Designing a minibinder for a MarR family regulator

A tyrosine near the start of a helix, with a proline in the loop before it and two arginines farther along, marks the binding site on this target, a DNA-binding MarR family transcriptional regulator from Alcaligenaceae. Every structure and every effect on binding described here comes from computer prediction, and none has been measured.

Target sequence: MNKPTSSKPTPGKIATQPSEDSVGYQLSATYRVLNRALQAQVARLDVPAGTWIFLRTIWEEDGLTQREVGRRVGIMEAAAGSALNKLESRGLIRRVRNADDRRKINIYLTERGRALGHELMPKADELTARMVEGFEHFEVAQLCNYLMRVRRNLRAVESAAGIKSEDTENTIDS

Starting binder, 63 residues: MSDKEEFKNDLYESMDKFEEAVKAGDKSAARAALVDFLLENGAIALKYFIAYFGPEAVKEVLE

Structure prediction before any mutation:
Amino acid sequence: MNKPTSSKPTPGKIATQPSEDSVGYQLSATYRVLNRALQAQVARLDVPAGTWIFLRTIWEEDGLTQREVGRRVGIMEAAAGSALNKLESRGLIRRVRNADDRRKINIYLTERGRALGHELMPKADELTARMVEGFEHFEVAQLCNYLMRVRRNLRAVESAAGIKSEDTENTIDS
Amino acid sequence: MSDKEEFKNDLYESMDKFEEAVKAGDKSAARAALVDFLLENGAIALKYFIAYFGPEAVKEVLE
């Protein structure tokens, strides 16, 4: 029986291995399982793997640029571009050159993309509810609180490095 | 199969695809292997590619 055995780390490197004690690994692994669970829910909707969050983002606010979509999703612009290409090739979005600034290209849902969004969003909501099935109310609240604290720490790192967050400027200027 | 083993298998498979594409001079395929991995696993997972291939190899593909 052939077992999947991938390439090994390059000699001389300390293997960066998944660790259940690593918050970074836990975030990535949870995101992976969420994506697979949603994909299973929407298997007949022809949504490219890993792209549902982009559809949701554009569903919530049409007309964003590729850079803005990437910032909202939290992924590099190149990866956002690849995801948008997949959505465009399926006729779910279209790119339109901005009339006021021809260097900008705005992303819109097509009619088919909007119809798919109407089917996708309820399934995403249902998945969110099932994700915490069996949790006590206080456990869900604590989990959300921990995740918000992690984001605050990461935003502080971005600010120290001079990276401007997509968040609106409700922050009191410090 | 555990979540950890599934993650490792996807990671190493994606790394193999990336490496083979780089050896073939196929930047588009290398980029697809990396980006598809990130779309599935989140951008934070980029650290595994950087650790294995080095930051310059990853940067060149994402350019």

At the start, K4 and F7 on the binder's first helix lie against target P18 and Y25, while binder D10 forms a salt bridge with target R32. The second helix sets V35 and L39 against a largely nonpolar patch around target F54, A79 and A83. The third reaches target S28, I75 and the N-terminal loop. Each trial mutates the running best, initially this starting binder.

1. What do F7N and L46M do together? Computed binding goes down sharply, and neither is kept. Binder F7 rests on target P18 and Y25, whereas L46, on the binder's third helix, only grazes target M76. The variant cannot be placed reliably. Exchanging an aromatic ring for a small polar amide beside two target rings is the likelier cause.

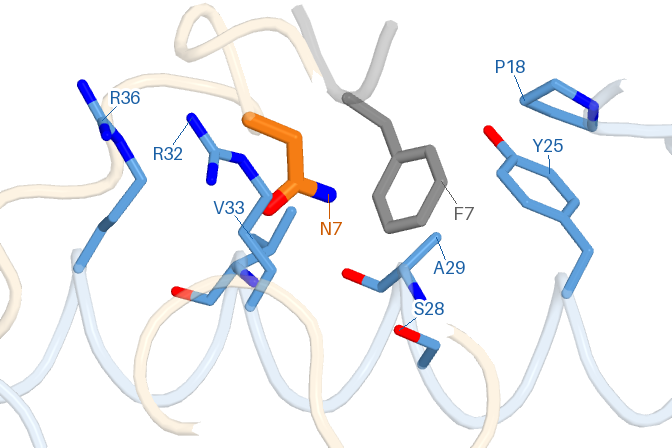
F7N is laid onto the earlier design's pose near target P18 and Y25, with the old side chain gray, the new one orange and target residues blue. Here and below, any dashes link polar atoms that lie close in one sampled model; some don't hold up in repeat predictions, and the text doesn't count them.

2. How does the binder fare with D36E, L39Y, Y48L and L62F? It ranks far lower, so the start stands. Beforehand, binder D36 pairs with target K86, L39 sits against target F54 and A83, Y48 meets target T16, and L62 brushes target A78. No dependable pose emerges afterward. Tyrosine may be too bulky and polar for the leucine's site, though any of the four mutations could contribute.

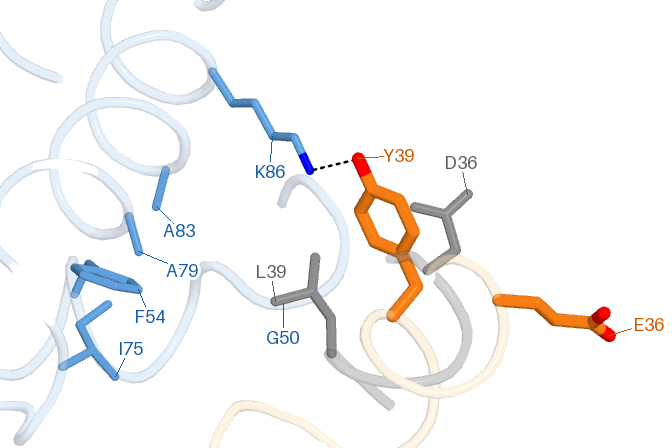
L39Y and D36E are shown with target F54, A83 and K86.

3. What follows from D3F, N9A, L39W and A51Y? The variant is expected to be a much weaker binder and is dropped. Of the four original residues, only L39 is firmly engaged, adding a backbone hydrogen bond with target N35 to its nonpolar contacts. The new arrangement is uncertain, but tryptophan plausibly overfills the space beside target F54.

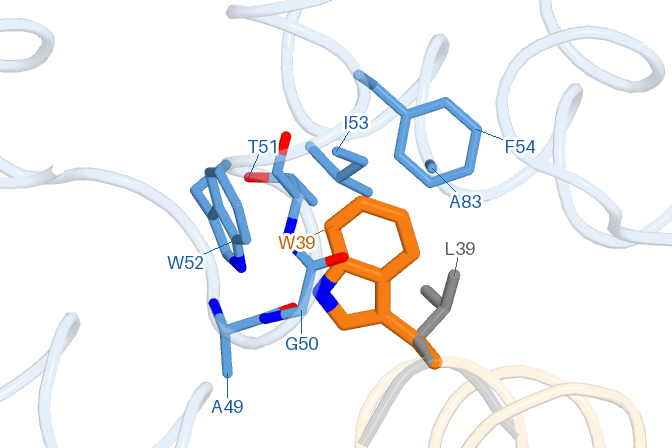
L39W is overlaid on the earlier design's pose beside target G50, F54 and A83.

4. Where do D16E and E40R take the design? The modelled interaction gets weaker, and both are discarded. Binder D16 hardly reaches the target, but E40, near the end of the second helix, forms a salt bridge with target R36. Arginine there would bring like charges together, a reasonable explanation that cannot be checked without a trustworthy pose.

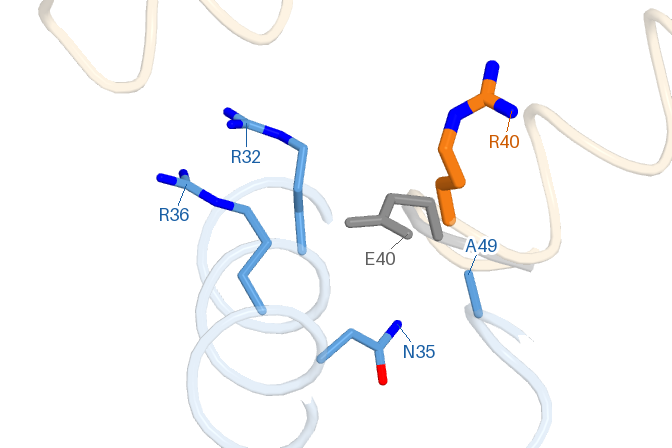
E40R appears with target R32, N35 and R36.

5. What is the effect of F7L, R31K, I44M and Y52M? Computed binding goes far down, leaving the running best unchanged. The mutations remove the binder's F7 ring from target P18 and Y25, replace I44 against target S28, and take away the Y52 hydrogen bond to the backbone of target K8. Binder R31 is marginal to begin with. With no reliable placement of the variant, the loss of two aromatic rings is only a suspected cause.

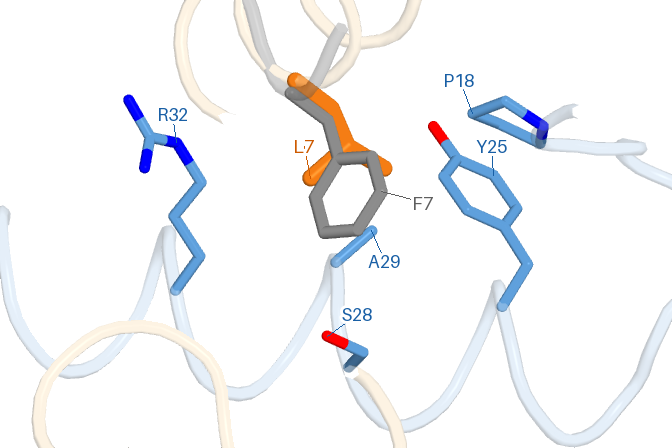
F7L is superimposed on the earlier design's pose near target P18 and Y25.

6. How do K4Y and F7W change matters? The modelled interaction gets much stronger, and this becomes the running best. Binder Y4 retains the lysine's contacts, adds one with target E20 and hydrogen bonds to the backbone of target P18. Binder W7 still covers target P18 and Y25, but extends to S28, A29 and R32 and hydrogen bonds to S28. Nearby, binder Y48 trades target T16 for a bond to the backbone of target Y25. Both new rings combine a broad face with a hydrogen bond donor, which probably suits this partly polar surface, though their shares cannot be separated.

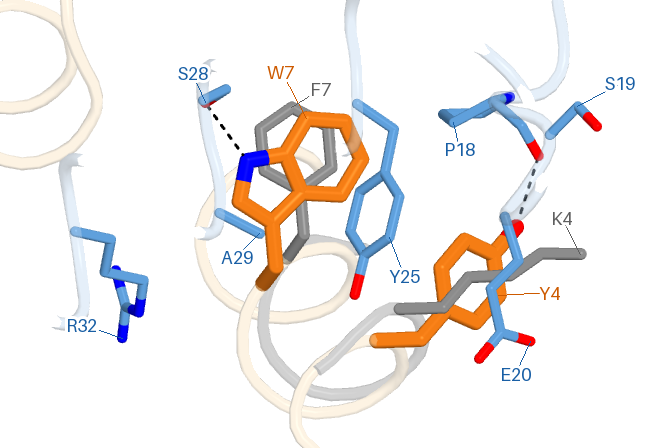
F7W and K4Y are shown with target P18, E20, Y25 and S28.

7. What comes of Y12N and Y48F? The design ranks about the same, and neither is adopted. Binder position 12, on the first helix, makes only glancing contact either way. Binder F48 stays on target P18 but lacks the tyrosine's hydrogen bond to target Y25. That bond may be dispensable, or new contacts elsewhere, including a salt bridge from binder D16 to target K13, may compensate.

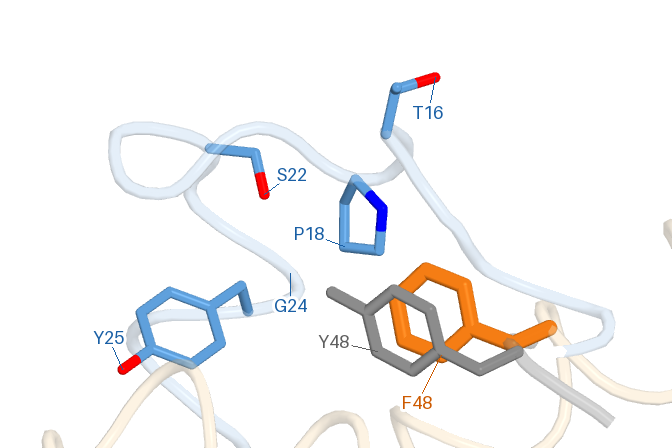
Y48F is drawn beside target T16, P18 and Y25.

8. How does the design respond to I44G and K59E? Computed binding goes down, so the pair is set aside. Binder I44 lies against target L27 and S28, whereas glycine holds no lasting contact, and the binder shifts. Position 59, on its fourth helix, is free of the target in both versions. Lost packing, perhaps with a less stable third helix, is the probable cost.

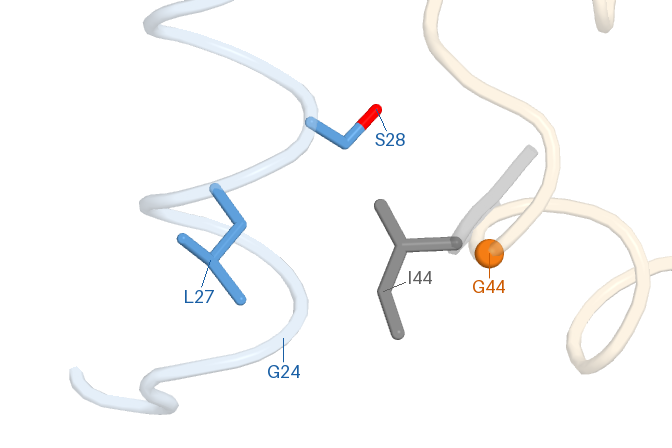
I44G is shown with target G24, L27 and S28.

9. What happens with N41F and L46F? The variant ranks far lower and is not kept. At the end of the binder's second helix, N41 hydrogen bonds to target R32. Phenylalanine still touches that arginine and keeps the backbone bond to target S28, but cannot replace the polar side chain's bond. Binder position 46 meets target M76 either way. Since binder E40 also loses its bond to target N35, a disrupted polar network seems likely.

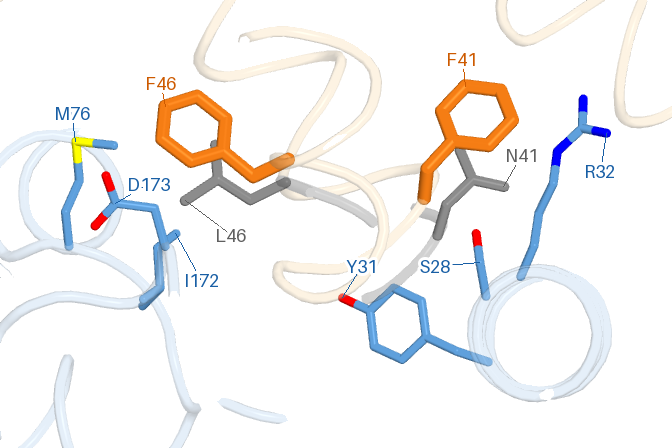
N41F and L46F appear with target S28, R32 and M76.

10. What about L39I and P55H? The modelled interaction gets weaker, and the running best holds. Binder I39 still touches target G50 and A83 but loses the leucine's contact with F54 and backbone bond to N35. Binder position 55 has no stable contact before or after. Shape appears to matter, as isoleucine branches closer to the backbone and may not reach as deeply.

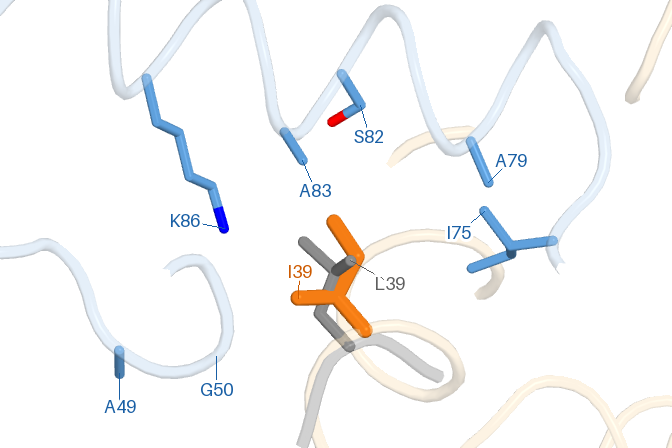
L39I is drawn among target G50, A79 and A83.

11. How do Y4H, E13D, E40Q and A51V work out? This design is expected to be a weaker binder and goes no further. Binder H4 keeps the tyrosine's hydrogen bonds and adds one to target E20, but no longer presses against target P18. Binder Q40 retains its bond to target N35 while losing contact with R32. Binder position 13 remains free, and 51 remains on target T16. The reduced packing may outweigh the extra bond.

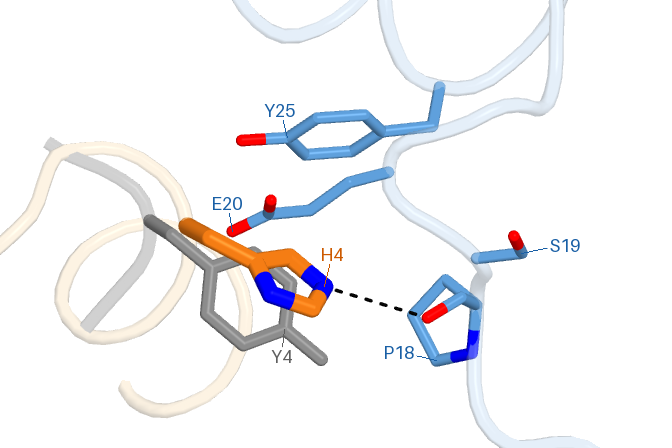
Y4H is shown with target P18, E20 and Y25.

12. What do V35D and D36S bring? Computed binding goes down steeply, and both are rejected. Binder V35 nestles against target A79 and S82, and D36 forms a salt bridge with target K86. Neither replacement maintains a contact, the binder moves, and its L39 leaves target A83. Charge on a mostly nonpolar surface and the missing ion pair could both contribute.

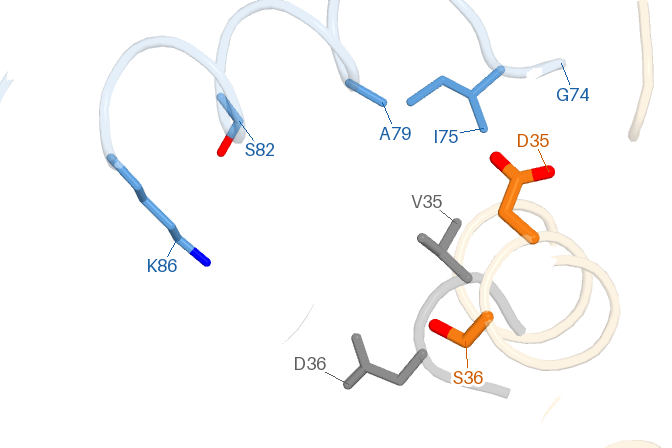
V35D and D36S appear beside target A79, S82 and K86.

13. Where do K47M and Y52H leave the design? Computed binding is essentially unchanged, and the running best stays. On the binder's third helix, neither lysine nor methionine at 47 engages the target consistently. Binder H52 touches target K8 in place of the tyrosine's contacts with P9, T10 and K13, suggesting that this particular grip on the loop matters little.

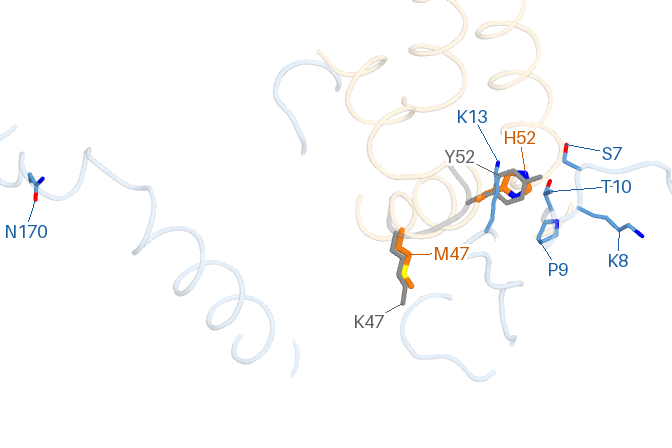
Y52H and K47M are shown with target K8, P9, T10 and K13.

14. What results from A43I and I44L? The variant ranks lower and is left behind. Binder position 43 moves from target I75 to M76, while position 44 keeps target L27 but exchanges S28 for L154. Both still find nonpolar partners, so the contacts do not clearly explain the decline.

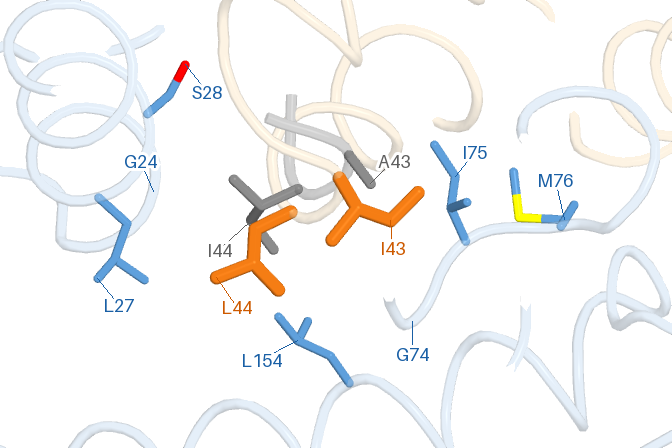
I44L and A43I are drawn with target L27, S28, I75, M76 and L154.

15. How does the binder fare with L38S, K47F, Y48F and A51W? It is expected to be a stronger binder, and all four enter the running best. In a shifted pose, binder F47 lies against target L154, V157 and E158, where lysine had no regular partner. Binder F48 gives up its hydrogen bond but spreads over target T16, Q17, P18 and G24, and position 51 moves from target T16 to P18. Binder S38 largely releases target M76, which binder L34 takes up, and binder E6 gains a salt bridge with target R32. The added nonpolar contact at 47 is an attractive explanation, but it is not tested alone.

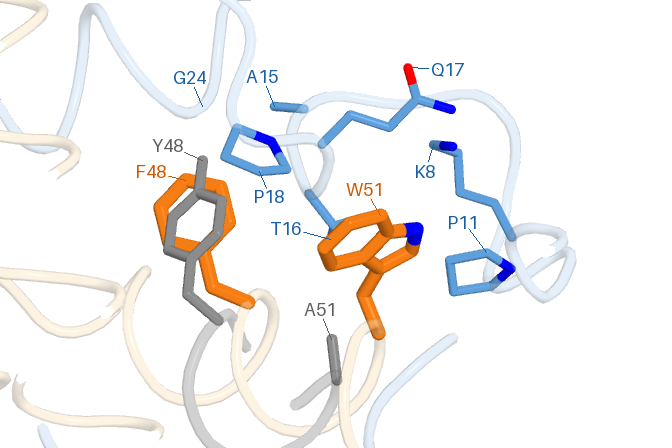
Y48F and A51W appear with target T16, Q17, P18 and G24.

16. What is the effect of A43P and Y52R? Computed binding goes up, and both are carried forward. Binder P43 keeps the alanine's contact with target I75 and adds Y31 and G74. Proline is often tolerated at the start of a helix, and its compact ring may fit where the earlier isoleucine did not. Binder Y52 is disengaged by now, and arginine only skims target A15 and T16. Elsewhere, binder Y12 gains target Q17 and binder F48 gains target S28, so the benefit may be distributed.

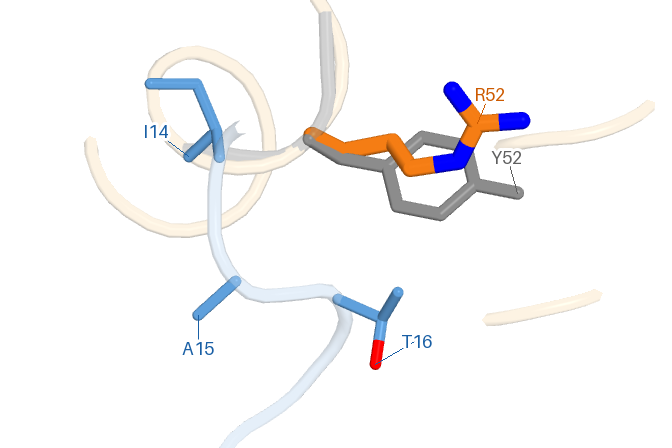
Y52R is shown near target I14, A15 and T16.

17. What do W7F and W51Y do together? The modelled interaction gets much weaker, so both tryptophans stay. Binder F7 touches the same target residues, P18, Y25 and S28, but cannot hydrogen bond to S28. Either ring at binder position 51 meets target I14. Together with trial 6, this points toward the indole at 7, although binder F48 and V58 also lose contacts.

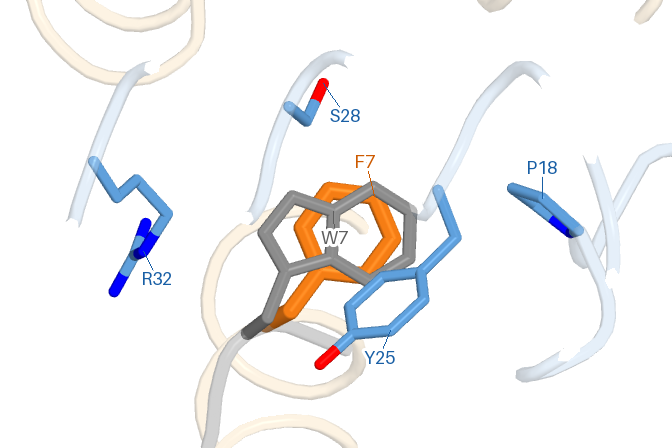
W7F is drawn with target P18, Y25 and S28.

18. What follows from W7D and R52V? The design ranks far lower and is discarded. Binder D7 keeps target Y25 and gains a salt bridge with R36, but loses P18 and S28. Meanwhile, binder E6 loses its bridges to target R32 and R36, and position 52 remains peripheral. One new ion pair seems a poor exchange for the indole and two existing pairs.

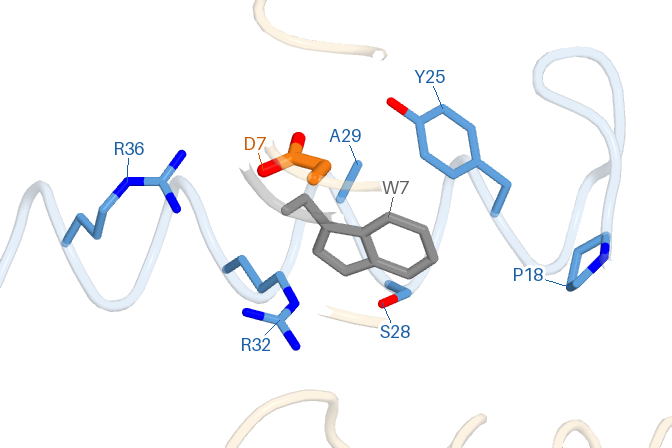
W7D appears among target P18, Y25, S28 and R36.

19. How do Y12Q and G42E change matters? Computed binding goes down heavily, and neither is retained. Binder Y12 now leans on and hydrogen bonds to target Q17, while G42, in the loop between the binder's second and third helices, lightly touches target Y31. The variant has no credible pose. The turn may need glycine's flexibility, or the tyrosine may matter more than it did in trial 7.

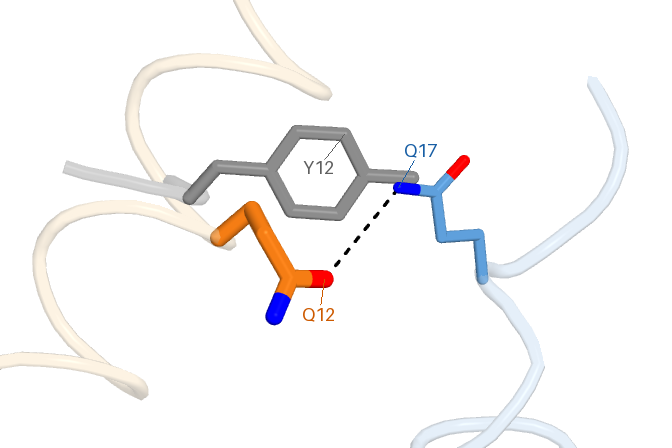
Y12Q is shown with target Q17.

The overall best is the design from trial 16, carrying K4Y, F7W, L38S, A43P, K47F, Y48F, A51W and Y52R. It ranks far higher than the start, and its interface is predicted with confidence.

Final sequence: MSDYEEWKNDLYESMDKFEEAVKAGDKSAARAALVDFSLENGPIALFFFIWRFGPEAVKEVLE

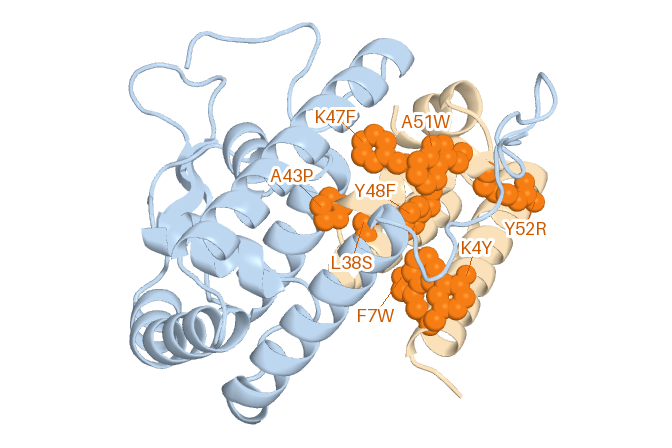
The whole final complex is shown with the target pale blue, the binder pale orange and side chains that differ from the start as orange spheres.

Because every trial combines mutations, preferences at single positions are inferences. On the binder's first helix, the predictions favor aromatic side chains that also donate hydrogen bonds: tyrosine at 4 and tryptophan at 7, around target P18, Y25 and S28. They favor acidic or polar partners for target R32 and R36, supplied by binder E6, D10, E40 and N41. On the second helix, they favor modest nonpolar residues, with V35 against target A78 and A79 and L39 reaching target F54. On the third, the favored combination is proline at 43 beside target Y31 and I75, isoleucine at 44, and aromatic rings at 47, 48 and 51, spanning target L154, V157 and the N-terminal loop.

The predictions disfavor designs that shrink or charge binder position 7, enlarge or rebranch L39, or strip the side chain from 44. They also count against charge at 35, a positive residue at 40 and a nonpolar ring at 41, and they suggest keeping the glycine in the turn at 42.